# Exploring an antibody interface with a Rieske domain

The target is a Rieske domain-containing protein from Myxococcota: MAPKKEVGRVSVAEVKEKGLVRLTHPPFDVLVAWSDGEVFAIEDACNHAGASLAEGWLEDDCVVCPMHAYVFELRTGKLQRPKGLCGDQRTYEAEIEGDEVVVYDTFSLVVG

The starting antibody Fv, numbered sequentially along each chain: VH: QITLKESGPTLVKPTQTLTLTCTFSGFSEPISRLAASWIRQPPGKALEWLASIARYNVKHYNPSLKSRLTVTKDTSKNQVVLTMTNMDPVDTATYYCARLYFTWFSYWGQGTLVTVSS VL: DIQMTQSPSSLSTSVGDRVTITCRASQDINTFVAWYQQKPGKAPKLLIYDADTLQSGVASRFSGSGSGTDFTFTISSLQPEDVATYFCQQAFRLPFTFGQGTKLEIK

The predicted pose of the binder on its target:
Amino acid sequence: MAPKKEVGRVSVAEVKEKGLVRLTHPPFDVLVAWSDGEVFAIEDACNHAGASLAEGWLEDDCVVCPMHAYVFELRTGKLQRPKGLCGDQRTYEAEIEGDEVVVYDTFSLVVG
Amino acid sequence: QITLKESGPTLVKPTQTLTLTCTFSGFSEPISRLAASWIRQPPGKALEWLASIARYNVKHYNPSLKSRLTVTKDTSKNQVVLTMTNMDPVDTATYYCARLYFTWFSYWGQGTLVTVSS
Amino acid sequence: DIQMTQSPSSLSTSVGDRVTITCRASQDINTFVAWYQQKPGKAPKLLIYDADTLQSGVASRFSGSGSGTDFTFTISSLQPEDVATYFCQQAFRLPFTFGQGTKLEIK
Repeated sequence: MAPKKEVGRVSVAEVKEKGLVRLTHPPFDVLVAWSDGEVFAIEDACNHAGASLAEGWLEDDCVVCPMHAYVFELRTGKLQRPKGLCGDQRTYEAEIEGDEVVVYDTFSLVVG
Repeated sequence: QITLKESGPTLVKPTQTLTLTCTFSGFSEPISRLAASWIRQPPGKALEWLASIARYNVKHYNPSLKSRLTVTKDTSKNQVVLTMTNMDPVDTATYYCARLYFTWFSYWGQGTLVTVSS
Repeated sequence: DIQMTQSPSSLSTSVGDRVTITCRASQDINTFVAWYQQKPGKAPKLLIYDADTLQSGVASRFSGSGSGTDFTFTISSLQPEDVATYFCQQAFRLPFTFGQGTKLEIK
């Protein structure tokens, strides 16, 4: 099992204040979200057309894409609306470490 | 029962600032967890979405009016507040607040007519 | 911005008749359409979302269909209490935009 790799970090204060924060990371940015005392991390680019989910809004435990209204569940990345038109968002592990949210890539490397 | 009620002035002079308040009642969750929108309808014209405010005060504005609009929540009173600057007679409309659920408006207030004239 | 063109602008028909109202979007909006009913002096009421899904508590005579750019709202058998203005909303992209409405009356 490959060790998890840190993707980036963002302050807990910022995520709690804004609810949705874009974490810049090559090759793909990560949405960091706060909901009811938990943190979540999913790929920021909406799988439909690449819009930033961090520019959207939360409803229940889902994020709504601002450009095309696609809805993804924060915990699983699963597409909730519309059905079957694009893939689920990739998820990352997010942990609170001190005053920061640290995001880790826990998937196996994808080689080109 | 779930209700939304708009309140504020019904007559505003040109150049003045309009402030409208929407009170949420009967929801099982406080306004801090709910998304809300402001929508207006000029006489004889289609409805126009103005602004939304969601959980964590995430805000979106109609780009055509963004410089004139501010939307906020007063969580202690379960209220959403719209401020619109530099009012003009063309802004005469019925103003609605609504519960934004994902991307549609599940509950609406009855609306309040705001007339902008000298 | 996405324009929603609604037709007809008004409609007068008889109790028991089938009513059809259409909205056309200026671009593909998938199924992201909602339909609202508004009676004079009353708040708008959500009837249908996602083009064809009936909101809870709404009578089954109301239905919707369509995807892409062409959407239809139907009342299968018009009742006296259905006299209202009906309007569509695209729920696809900010800014949300609305059809101009269809005023429905009974002959």

None of these antibodies has been made or assayed; all structures and outcomes are computed predictions.

## Round 1: light phenylalanine 92 to valine

Light Phe92 rests against target His68 and shares a backbone hydrogen bond with target Ala69. Does its ring matter?

Result: The mutation is predicted to be neutral, and the template stays. Valine keeps both contacts, suggesting the ring is dispensable.

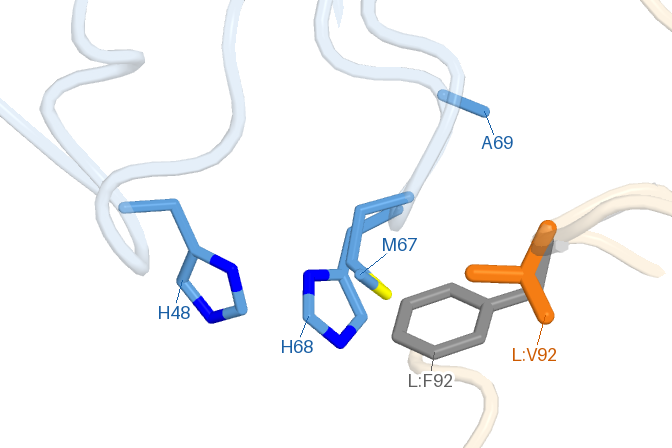
Light phenylalanine 92 (gray) to valine (orange), beside target His68 and Ala69 (blue). The close-ups each come from a single predicted structure, whose polar contacts are dashed; the discussion ignores those that don't recur across predictions.

## Round 2: heavy threonine 103 to glutamate; light arginine 93 to phenylalanine

Heavy Thr103 touches target Ala69 and hydrogen-bonds to target Arg81, while light Arg93 grazes target Met67 and His68. How will an acid and a ring fare?

Result: The pair comes out far behind in the prediction, with no reliable placement on the target to show why.

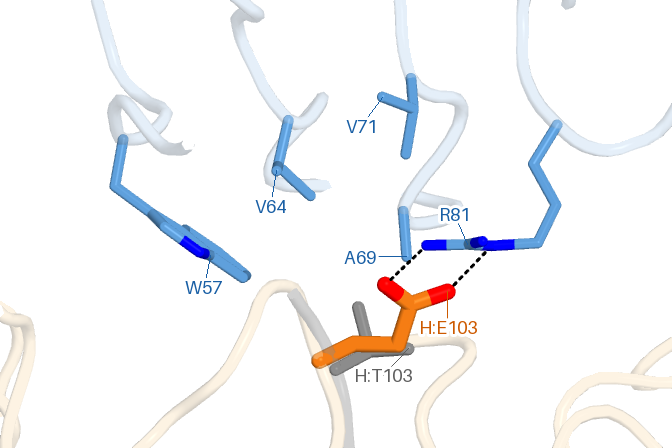
Heavy threonine 103 to glutamate, near target Ala69 and Arg81.

## Round 3: light phenylalanine 92 to aspartate

Can a charged residue replace light Phe92 against target His68 and Ala69?

Result: The prediction is neutral, leaving the template unchanged. Both contacts persist, plausibly because a backbone bond asks little of the side chain.

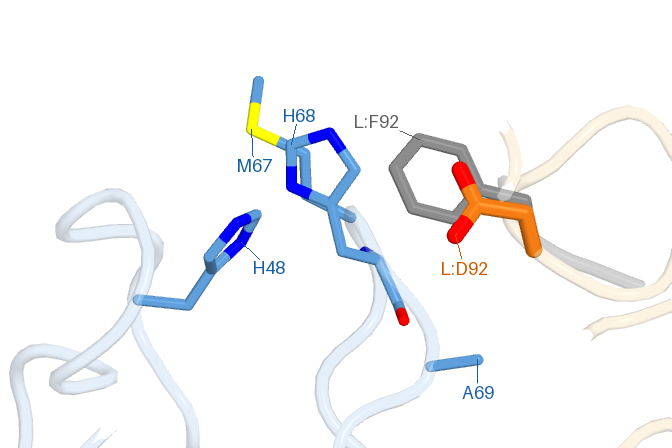
Light phenylalanine 92 to aspartate, beside target His68 and Ala69.

## Round 4: heavy alanine 35 to serine; light phenylalanine 92 to valine

Heavy Ala35 scarcely reaches target Glu59. What happens if it gains a hydroxyl while light Phe92, beside target His68, loses its ring?

Result: The pair is predicted to be beneficial and becomes the template. Heavy Ser35 hydrogen-bonds to target Glu59 and probably explains the gain, since the valine alone is neutral. Meanwhile, heavy Arg99 loses its salt bridge to that glutamate, and heavy Tyr56 its bond to the target Trp34 backbone.

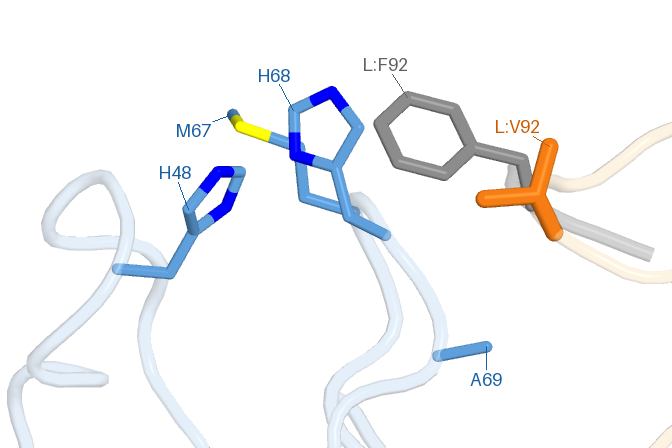
Light phenylalanine 92 to valine, near target Met67, His68 and Ala69.

## Round 5: heavy arginine 33 to lysine, tyrosine 56 to glutamine, threonine 103 to proline; light alanine 91 to tyrosine

Heavy Arg33 pairs with target Asp36, and heavy Tyr56 lies against target Lys18, Gly19, Trp34 and Leu58. Heavy Thr103 bonds to target Arg81, which light Ala91 brushes. What does replacing all four do?

Result: The set is predicted to be strongly deleterious. Its binding geometry is uncertain, and no single mutation can be blamed.

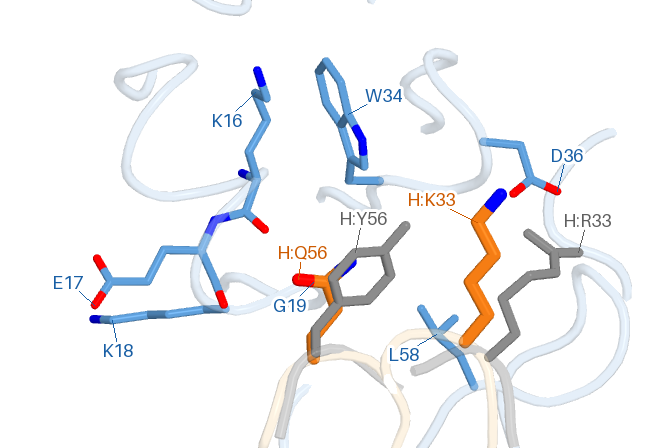
Heavy tyrosine 56 to glutamine and arginine 33 to lysine, overlaid on the template's pose near target Trp34 and Asp36.

## Round 6: heavy histidine 60 to phenylalanine

Heavy His60 hydrogen-bonds to the target Glu55 backbone and touches target Gly56 and Trp57. How does a nonpolar ring compare?

Result: Phenylalanine comes out ahead in the prediction and is carried forward. It loses the hydrogen bond but keeps the packing, and heavy Tyr56 regains its bond to target Trp34. A hydrophobic ring may better suit target Trp57.

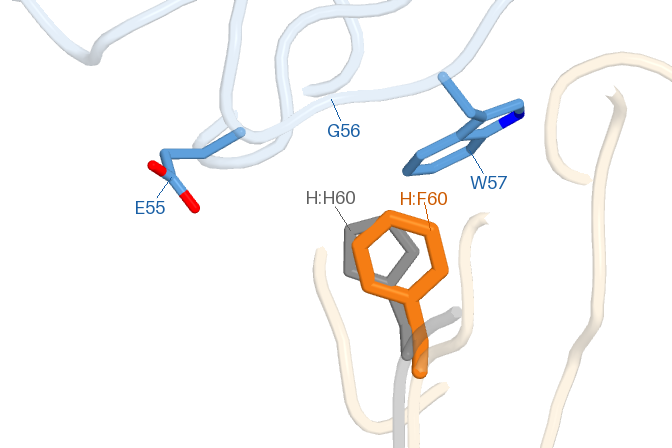
Heavy histidine 60 to phenylalanine, beside target Glu55, Gly56 and Trp57.

## Round 7: heavy arginine 55 to glycine

Heavy Arg55 hydrogen-bonds to target Ser35 and forms a salt bridge with target Asp36. What if its side chain goes?

Result: Removal is predicted to be deleterious. Glycine makes no lasting contact, and heavy Tyr56 loses its hydrogen bond, suggesting that arginine also steadies the loop.

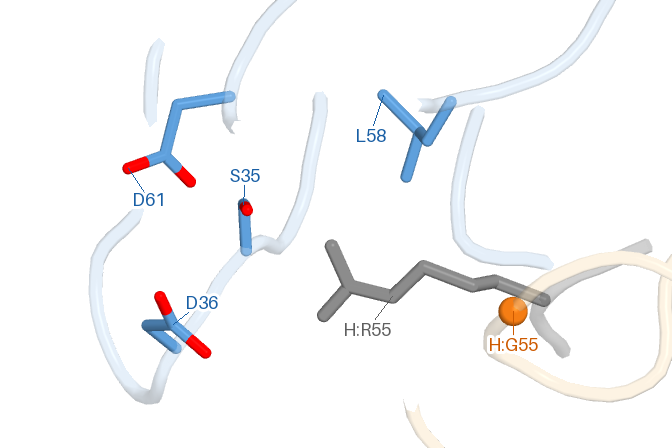
Heavy arginine 55 to glycine, near target Ser35 and Asp36.

## Round 8: heavy arginine 55 to asparagine, leucine 100 to lysine, threonine 103 to serine; light phenylalanine 32 to tyrosine

Heavy Arg55 pairs with target Asp36, heavy Leu100 skims target Trp57 and Glu59, and heavy Thr103 and light Phe32 meet target Arg81. Do these polar replacements suit?

Result: The variant falls far behind in the prediction and cannot be placed confidently. Losing the arginine may contribute, as in round 7.

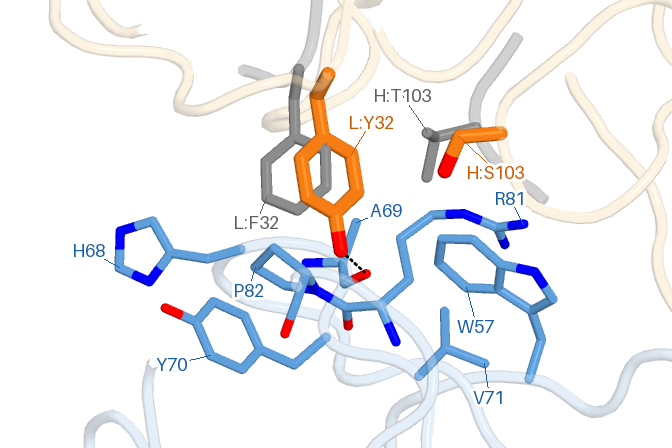
Light phenylalanine 32 to tyrosine and heavy threonine 103 to serine, near target Arg81 and Pro82.

## Round 9: heavy serine 35 to asparagine, alanine 54 to glutamate, tyrosine 56 to glutamine; light phenylalanine 32 to tyrosine

Heavy Ser35, Ala54 and Tyr56 contact target Glu59, Trp57 and Trp34 respectively, and light Phe32 covers target Arg81 and Pro82. What does added polarity bring?

Result: The prediction is strongly deleterious, with no dependable structure to reveal the cause.

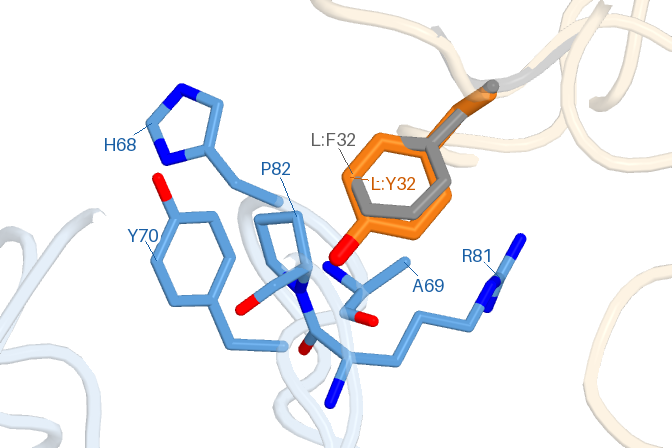
Light phenylalanine 32 to tyrosine, overlaid on the template's pose near target Arg81 and Pro82.

## Round 10: heavy serine 35 to tyrosine, phenylalanine 60 to histidine, leucine 100 to glycine; light phenylalanine 32 to alanine

Heavy Ser35 bonds to target Glu59, heavy Phe60 meets target Trp57, heavy Leu100 grazes both, and light Phe32 covers target Arg81 and Pro82. Can their bulk be redistributed?

Result: This design comes out far behind in the prediction. Heavy Tyr35 contacts target Trp57 and Glu59, but heavy Tyr101 loses target Glu59 and Asp60, and light Ala32 hardly reaches target Pro82. Crowding and lost packing may both contribute.

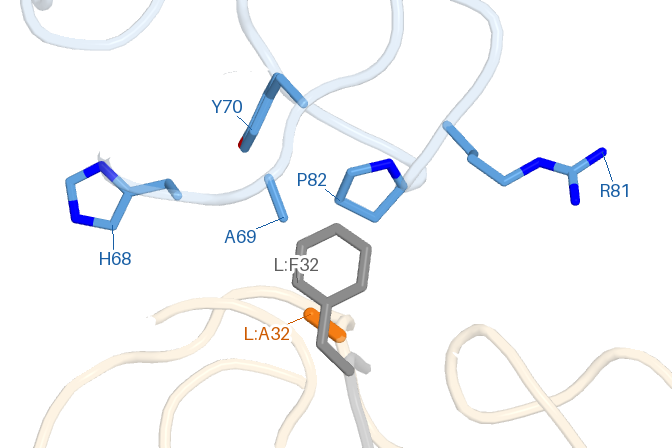
Light phenylalanine 32 to alanine, near target Arg81 and Pro82.

## Round 11: heavy tyrosine 101 to tryptophan

Heavy Tyr101 lies across target Glu59 and Asp60, hydrogen-bonding to the latter. How does a larger ring fare?

Result: Tryptophan is predicted to be deleterious. It keeps only the contact with target Glu59, suggesting that tyrosine's hydroxyl bond matters.

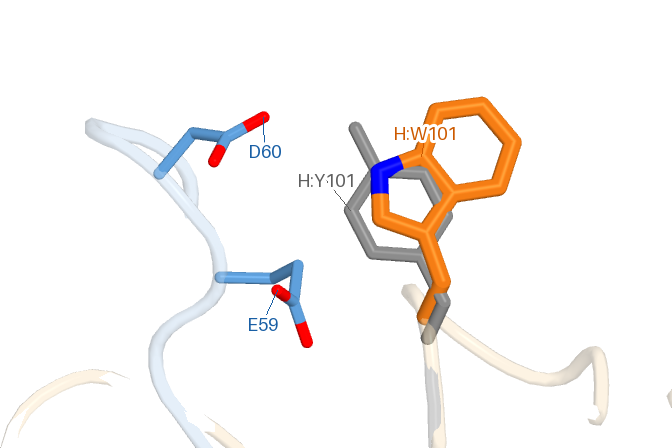
Heavy tyrosine 101 to tryptophan, beside target Glu59 and Asp60.

## Round 12: heavy alanine 54 to proline, valine 58 to isoleucine, tryptophan 104 to serine; light arginine 93 to lysine

Heavy Ala54, heavy Trp104 and light Arg93 touch target Trp57, Arg81 and Met67 respectively, while heavy Val58 brushes target Lys18 and Gly56. What follows when all change?

Result: The variant comes out behind in the prediction. Proline retains its contact, isoleucine and lysine touch only faintly, and serine loses target Arg81, a plausible but unisolated cause.

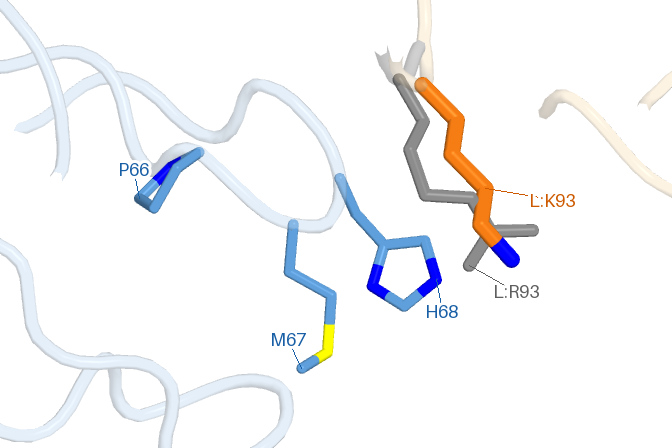
Light arginine 93 to lysine, near target Met67 and His68.

## Round 13: heavy tyrosine 56 to lysine; light phenylalanine 32 to aspartate

Heavy Tyr56 spans target Lys18, Gly19, Trp34 and Leu58, and light Phe32 covers target Arg81 and Pro82. Can charges replace these rings?

Result: The pair is predicted to be strongly deleterious. Lysine bonds to the target Lys16 backbone but leaves target Trp34 and Leu58, while aspartate merely grazes target Pro82. Salt bridges from heavy Arg55 and light Asp50 also vanish, so the rings may support their neighbors.

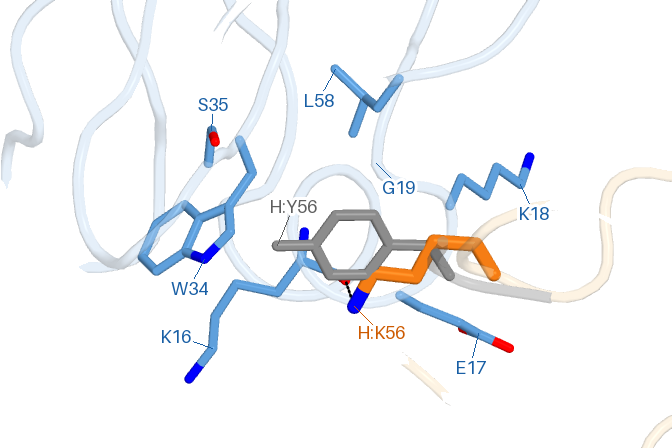
Heavy tyrosine 56 to lysine, near target Lys16, Lys18 and Trp34.

## Round 14: heavy tyrosine 56 to isoleucine; light phenylalanine 96 to methionine

Heavy Tyr56 bonds to the target Trp34 backbone, and light Phe96 skims target Trp57. Will nonaromatic hydrophobic residues serve?

Result: They land far behind in the prediction, without a trustworthy binding geometry. Losing tyrosine's ring and hydroxyl is the likelier cause, given its broader contacts.

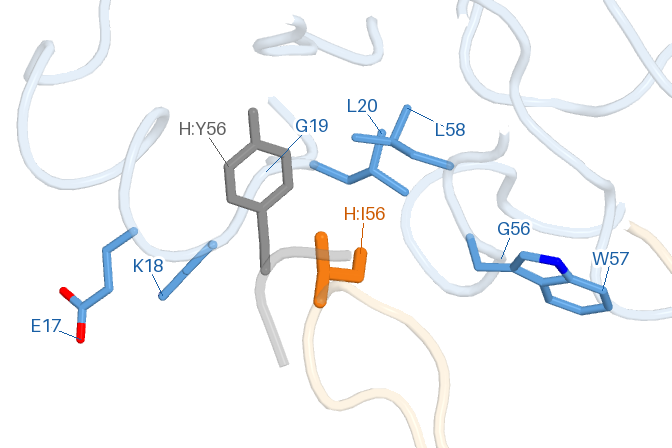
Heavy tyrosine 56 to isoleucine, near target Lys18, Gly19 and Leu58.

## Round 15: heavy glutamate 29 to lysine, valine 58 to lysine; light valine 92 to serine, phenylalanine 96 to tyrosine

Heavy Glu29 has no stable contact, heavy Val58 and light Phe96 only brush the target, and light Val92 meets target His68 and Ala69. How do these positions respond?

Result: The set comes out ahead in the prediction and becomes the template. Heavy Lys29 forms a salt bridge with target Asp60, and heavy Lys58 bonds to the target Ala54 backbone; both light replacements touch only faintly. Better charge matching may help, though no mutation is tested alone.

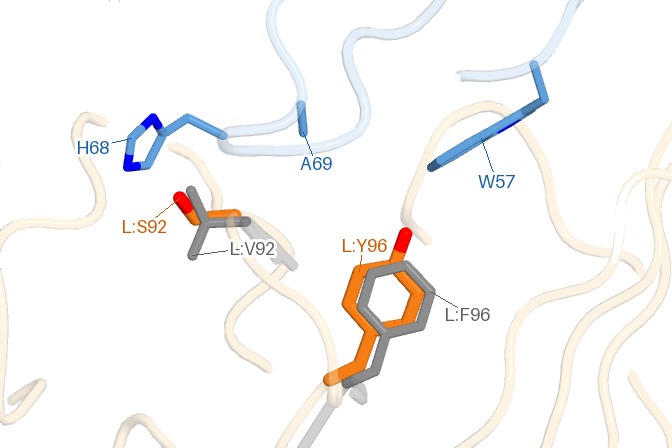
Light valine 92 to serine and phenylalanine 96 to tyrosine, near target Trp57, His68 and Ala69.

## Round 16: heavy serine 35 to isoleucine, lysine 58 to isoleucine, phenylalanine 60 to threonine, tyrosine 101 to histidine

Heavy Ser35, Lys58 and Tyr101 hydrogen-bond to target Glu59, Ala54 and Asp60 respectively, and heavy Phe60 leans on target Trp57. What does exchanging them do?

Result: The combination is predicted to be strongly deleterious. Those hydrogen bonds disappear and threonine loses target Trp57; the isoleucines' packing apparently cannot compensate.

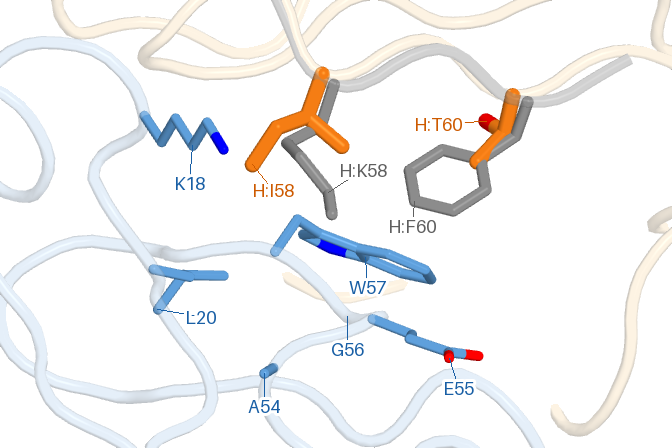
Heavy lysine 58 to isoleucine and phenylalanine 60 to threonine, near target Ala54 and Trp57.

## What the predictions favor

The best design, from round 15, comes out far ahead of the start in the prediction. It carries heavy Lys29, Ser35, Lys58 and Phe60, with light Ser92 and Tyr96.

Its sequence: VH: QITLKESGPTLVKPTQTLTLTCTFSGFSKPISRLSASWIRQPPGKALEWLASIARYNKKFYNPSLKSRLTVTKDTSKNQVVLTMTNMDPVDTATYYCARLYFTWFSYWGQGTLVTVSS VL: DIQMTQSPSSLSTSVGDRVTITCRASQDINTFVAWYQQKPGKAPKLLIYDADTLQSGVASRFSGSGSGTDFTFTISSLQPEDVATYFCQQASRLPYTFGQGTKLEIK

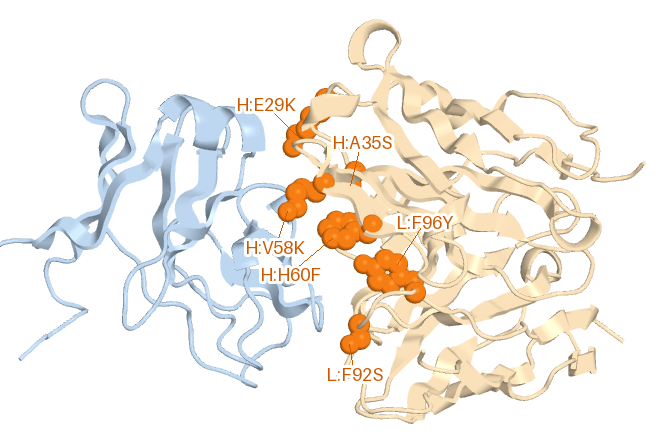
The final complex, with the target pale blue, the antibody pale orange and mutated side chains as orange spheres.

The predictions favor hydrogen-bond donors and positive charges facing the target's acids: heavy Arg55 at target Asp36, a small heavy Ser35 at target Glu59, and heavy Tyr101, perhaps aided by heavy Lys29, at target Asp60. They also favor a nonpolar ring at heavy position 60, against target Trp57.

Less directly, combined mutations support keeping heavy Tyr56 by target Trp34, and heavy Thr103, heavy Trp104 and light Phe32 around target Arg81. Light position 92 tolerates varied side chains. The predictions discourage stripping away those contacting rings or trading hydrogen bonds to the acids for bulk.